The binder covers a helical face of Csm2, a CRISPR system Cms protein from Rhodothermus, where a nonpolar patch and a tyrosine lie among positively charged side chains.

Target sequence: MNIPGDLAKLKPEEIDSLANEMGRKYAQNVKTAQVRNVFAHINRMRTRMRRGQGIGPEMRRDLVMLKPRLAYAGGRQKEVRPMSDDLRQAVDAVLNSQNFEQALRNFFDLVEAIVAYHKYHGGTDN

Starting design, a 63-residue minibinder with two helices: SPPPPESRAELRAYLSREFMDWIREELANAIADGDDDEDERDAFDSALSEFQAMMDAFDDELQ

Backbone model:
Amino acid sequence: MNIPGDLAKLKPEEIDSLANEMGRKYAQNVKTAQVRNVFAHINRMRTRMRRGQGIGPEMRRDLVMLKPRLAYAGGRQKEVRPMSDDLRQAVDAVLNSQNFEQALRNFFDLVEAIVAYHKYHGGTDN
Amino acid sequence: SPPPPESRAELRAYLSREFMDWIREELANAIADGDDDEDERDAFDSALSEFQAMMDAFDDELQ
């Protein structure tokens, strides 16, 4: 499983394949409530982007703040730490992208797909 | 709402304030929920460590 250095370079089928692999990995040890808690803030960011002109310095600031938020979640629960590490790597792949808007859209698509595959692979209560 | 910062120094200051506001709120929520244990301390330590690394990176770029 490899998260590229620039998330904008992922094609839709690659996003799907990566999300499936991540969702399967997380279904083993991460409960549905833990996934929801980690992803709640990301979902609010996505909603703001879709409603308006959320692609700007405000969205970049919120994305940077995801890193300590993810570290918080991983520090609180050891089973969440691999997911925290992977998502922080994905955040860096957006922040370092040559096409921030596309990388951010791919990030949101990836996160949405991870949630779906986590449930698909049996991540109800674990 | 305030305009986005234009420089890395302004962004650093803004992020430091956002982080401190967030971590204070998380601490207050943890106390109110009765989650004052070793796992909660590890969570705060991990968040602080990540934030310190971010600020160090900004400081290097401001040289």

All structures and outcomes here are computed, and none has been tested experimentally. Each trial modifies the baseline, the best design so far, and every substitution is in the binder.

## Trial 1

Problem: What do E40P and E50D do to the starting design?

Solution: Predicted affinity is far lower, with no reliable pose. In helix 2, E40 hydrogen-bonded to target Y72 and paired with R76, while E50 formed salt bridges with target K67 and R88. Proline may disrupt the helix, and the shorter aspartate may not reach its partners.

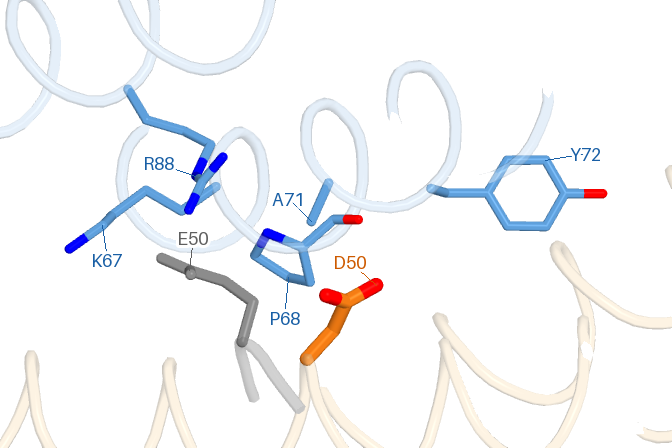
E50D overlaid on the baseline pose near target K67 and R88, with the old side chain gray, the new orange and target residues blue. In every panel, a dashed line is a polar contact in that particular model; the text follows the consensus of the predictions, so the two can differ.

## Trial 2

Problem: How do A43G and M54F fare?

Solution: The design ranks about the same. Glycine only grazes target Y72 and R76, where alanine packed, and F54 keeps target V64 but loses P68. New contacts, including binder F51 against target P68, may compensate.

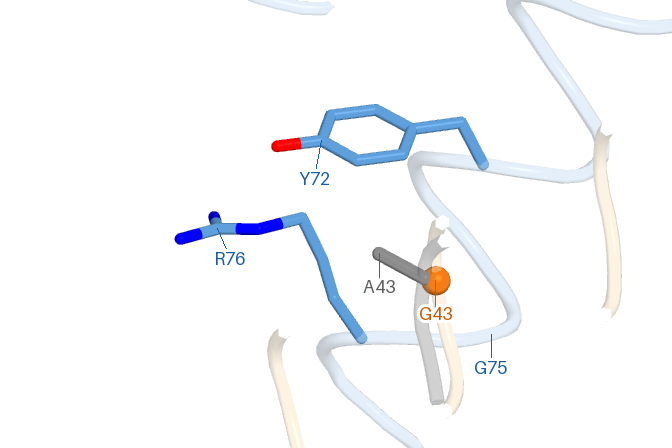
A43G beside target Y72, G75 and R76.

## Trial 3

Problem: What follows from L15A and F19Y?

Solution: The variant is expected to be a far weaker binder and has no dependable pose. From helix 1, L15 covered target R61, V64 and M65, and F19 covered M65 and P68. Losing bulk or adding a hydroxyl could spoil this nonpolar packing.

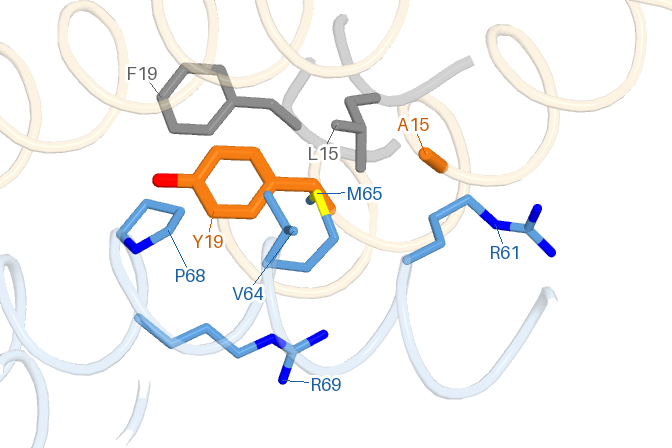
L15A and F19Y near target V64, M65 and P68.

## Trial 4

Problem: What is the effect of L11E and E26M?

Solution: The design is predicted to bind better and becomes the baseline. Position 11 makes no steady contact either way, but M26 packs against target Y72, which glutamate only brushed. A nonpolar partner for that ring plausibly helps, though neither substitution is tried alone.

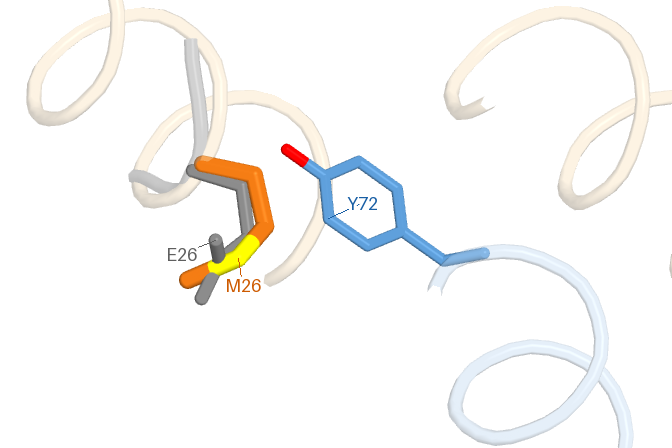
E26M beside target Y72.

## Trial 5

Problem: How do E18D and F44Y compare with the baseline?

Solution: They rank worse. D18 nearly loses the packing E18 had against target M65, and Y44 loses most of phenylalanine's contact with target Y72. Other residues gain contacts there, apparently without making up the difference.

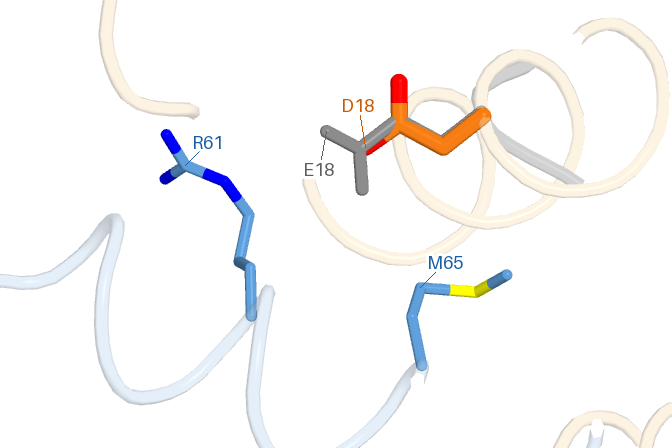
E18D near target R61 and M65.

## Trial 6

Problem: What happens with E40T, A43G, F44L and S46E?

Solution: Predicted affinity is higher, and all four carry forward. E46 keeps serine's contact with target A71, adds G75 and forms a salt bridge with R81. T40, G43 and L44 only skim target Y72, and position 40 gives up its hydrogen bond and salt bridge. The new charge pair may contribute, but its effect is not isolated.

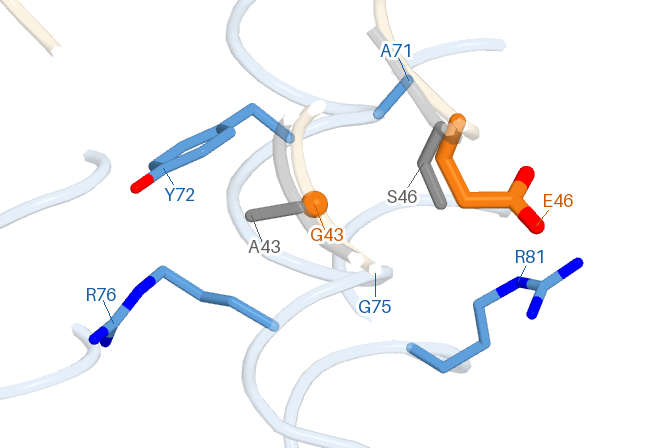
A43G and S46E near target A71, G75 and R81.

## Trial 7

Problem: What do L15R and E46L change?

Solution: Predicted affinity is essentially unchanged, so the baseline stays. R15 keeps target M65 but loses V64, and L46 packs against target R81 without a salt bridge. Binder E11 and E18 gain bridges to target R61 and R69, perhaps offsetting the losses.

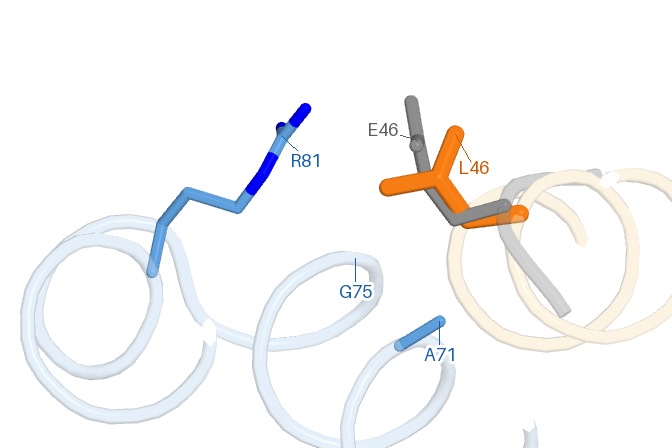
E46L beside target A71, G75 and R81.

## Trial 8

Problem: Where do E6P, Y14E, L15Y and D42R leave the design?

Solution: It ranks level with the baseline. E14 mostly releases target R61, which Y15 picks up alongside V64 and M65. R42 hydrogen-bonds to the target backbone at G75 and R76, while position 6 stays clear of the interface. The gains and losses may cancel.

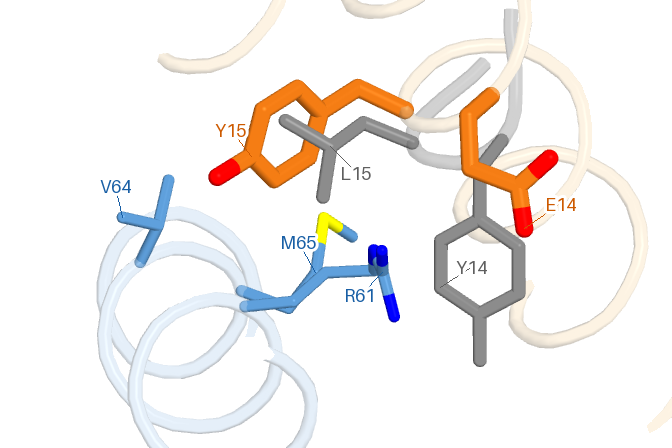
L15Y and Y14E near target R61, V64 and M65.

## Trial 9

Problem: What comes of F19S and E46G?

Solution: The variant is predicted to bind far worse, with no trustworthy pose. Serine is probably too small and polar to replace F19 over target M65 and P68. Glycine removes the side chain facing target R81, although trial 7 suggests that the salt bridge itself is dispensable.

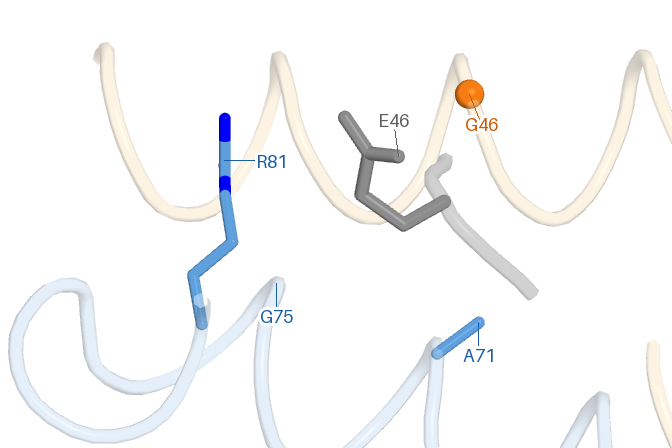
E46G near target A71, G75 and R81.

## Trial 10

Problem: How does the design respond to E18L, F19M, L44T and A47L?

Solution: It ranks far worse, and its placement is uncertain. A47 sat against target P68 and Y72, where leucine may not fit, and methionine lacks the flat ring of F19. The effects of changing 18, by target M65, and 44, by Y72, cannot be separated from these.

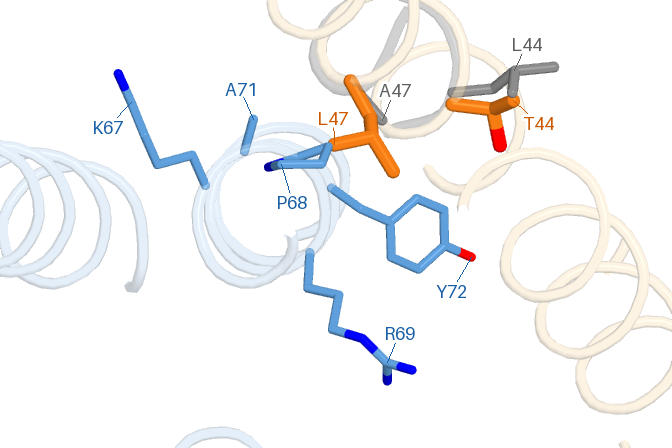
A47L and L44T overlaid on the baseline pose near target P68 and Y72.

## Trial 11

Problem: What results from W22E, D39E, G43N and L44V?

Solution: Predicted affinity is much lower, and no clear pose emerges. W22 packed against target R69 and Y72, a broad contact that glutamate is unlikely to replace. The other three substitutions, around target Y72 and R76, may add to the loss.

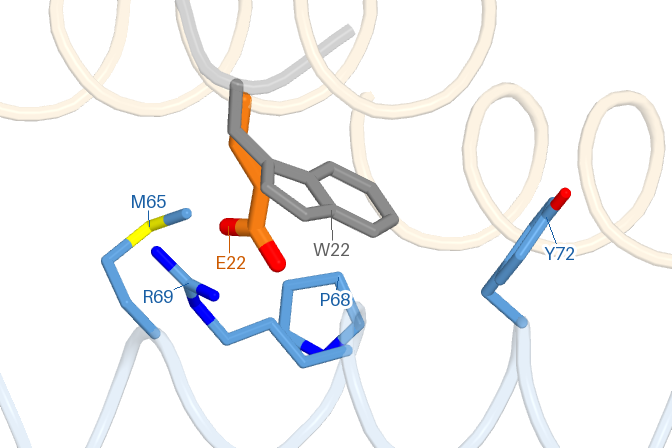
W22E overlaid on the baseline pose near target R69 and Y72.

## Trial 12

Problem: What do L15M and G43M bring?

Solution: The design is expected to be a much weaker binder, without a settled pose. Position 15, over target V64 and M65, has tolerated arginine and tyrosine. That makes M43 the likelier cause, since it may crowd target Y72, G75 and R76.

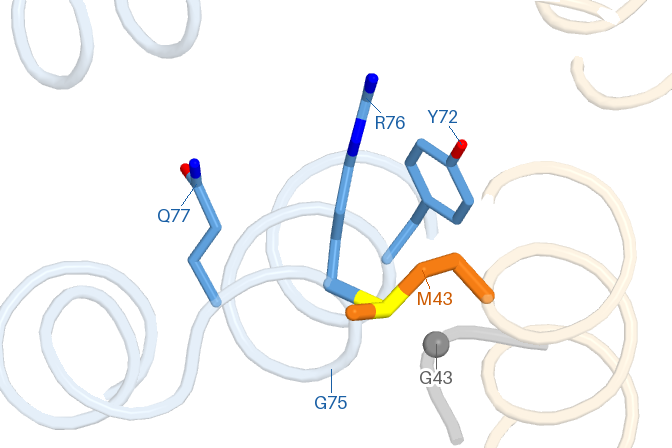
G43M near target Y72, G75 and R76.

## Trial 13

Problem: How do F19L, D42N, G43A and L44H perform?

Solution: They rank far worse, leaving the pose unresolved. Positions 42 to 44 made only light contacts, and A43 was present in the starting design. Suspicion falls on L19, which may cover target M65 and P68 less well than a ring, though H44 could also matter.

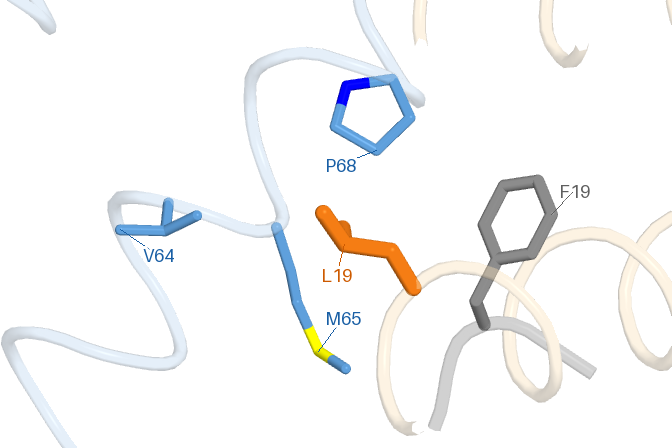
F19L near target V64, M65 and P68.

## Trial 14

Problem: What is the outcome of E11L, F19S, T40D and L44F?

Solution: The variant is predicted to bind far worse and cannot be placed reliably. L11 and F44 restore starting residues near target R61 and Y72, and D40 restores a negative charge. The loss of F19 against target M65 and P68 is again the likeliest explanation.

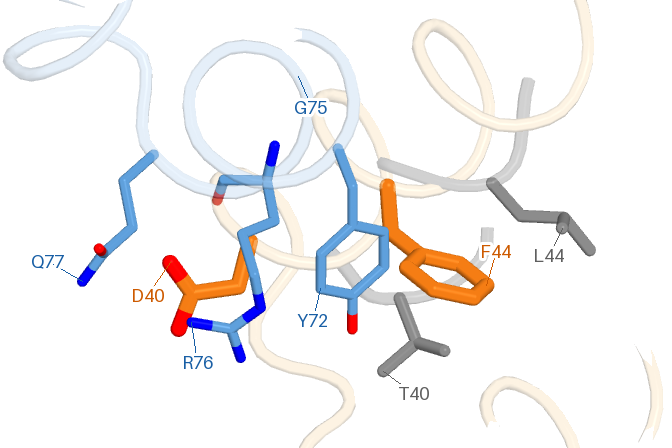
L44F and T40D overlaid on the baseline pose near target Y72 and R76.

## Trial 15

Problem: What follows Y14E, E18L, M54Y and L62I?

Solution: The design is expected to be a stronger binder and becomes the baseline. L18 packs against target R61 as well as M65, plausibly suiting their nonpolar portions. E14 keeps contact with target R61, which gains a salt bridge to binder E11, while binder L15 loses M65. Y54 retains target V64 and leaves P68, which binder W22 and F51 now contact. I62 makes no steady contact, and no single substitution can take the credit.

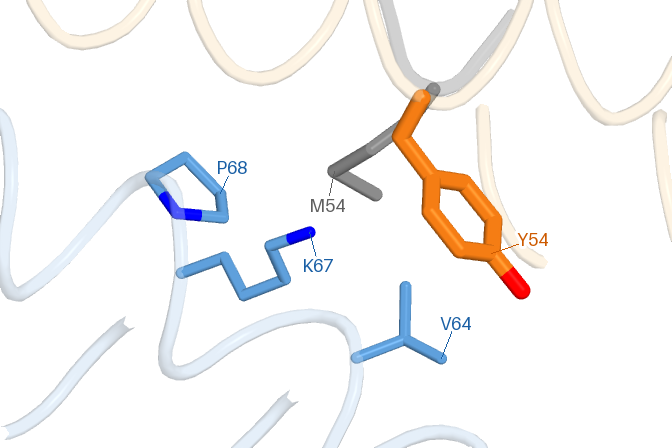
M54Y near target V64, K67 and P68.

## Trial 16

Problem: What difference do A28R and D42R make?

Solution: Predicted affinity holds about steady, and neither is kept. Position 28 has no lasting target contact. R42 hydrogen-bonds to the backbone of target G75 and R76, where aspartate only brushed G75, but as in trial 8 the design gains nothing overall.

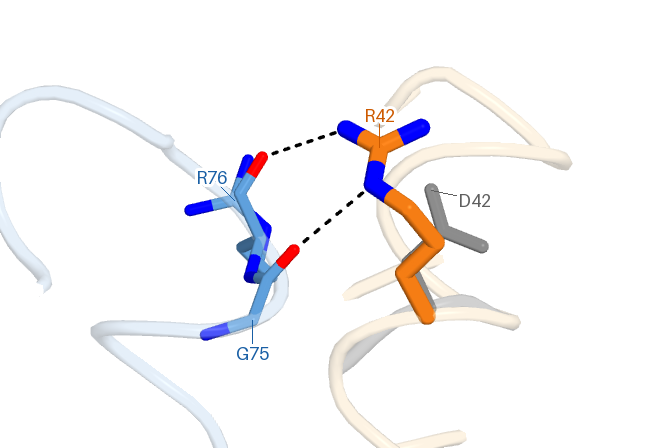
D42R beside target G75 and R76.

## Trial 17

Problem: How do E11Q, L15D, L18A and E50V fare?

Solution: The design ranks worse. Q11 loses the salt bridge to target R61, and V50 keeps its packing but loses the bridges to K67 and R88. D15 trades target V64 for bridges to R60 and R61, while A18 offers R61 and M65 less surface. The new charge pairs apparently do not cover these losses.

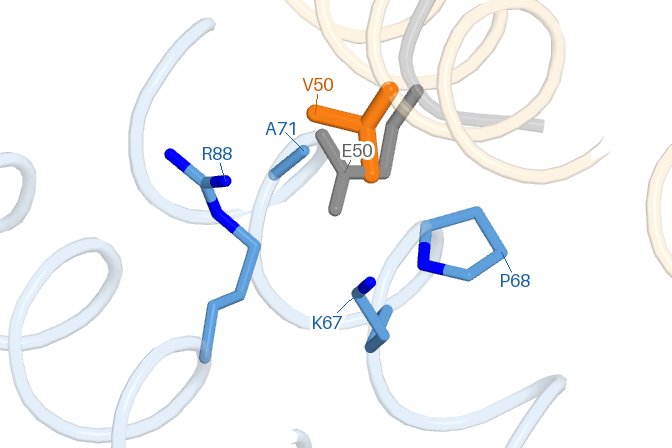
E50V near target K67, P68, A71 and R88.

## What the target wants

The best design comes from trial 15 and also carries the substitutions of trials 4 and 6. It is predicted to bind far better than the start, with a confidently modelled interface.

Final sequence: SPPPPESRAEERAELSRLFMDWIREMLANAIADGDDDEDTRDGLDEALSEFQAYMDAFDDEIQ

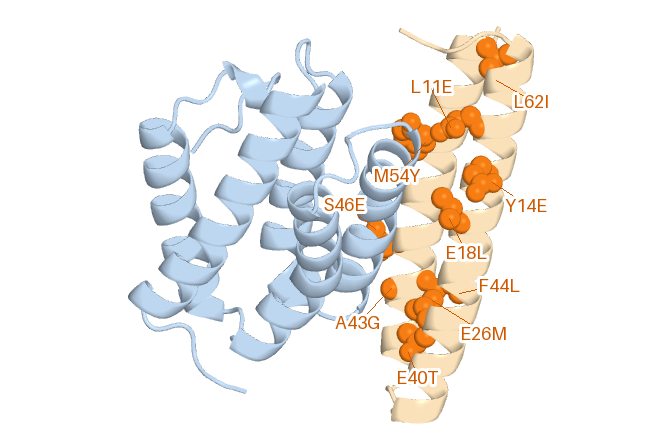
The final complex, with the target pale blue, the binder pale orange and side chains that differ from the start as orange spheres.

The predictions favor nonpolar cover for target V64, M65, P68 and Y72. Binder F19 and W22 appear central, supported by L15, L18, M26, F51 and Y54. Every variant replacing F19 or W22 ranks far worse, though always alongside other substitutions. Small residues seem to suit binder positions 43 and 47, where helix 2 lies close to the target.

Around this core, the predictions favor acidic side chains: binder E11 for target R61, D35 for R76, E46 for R81, and E50 for K67 and R88. Position 46 also tolerates leucine. They argue against losing the rings at 19 and 22, adding bulk at 43 or 47, replacing E50, or putting proline within helix 2.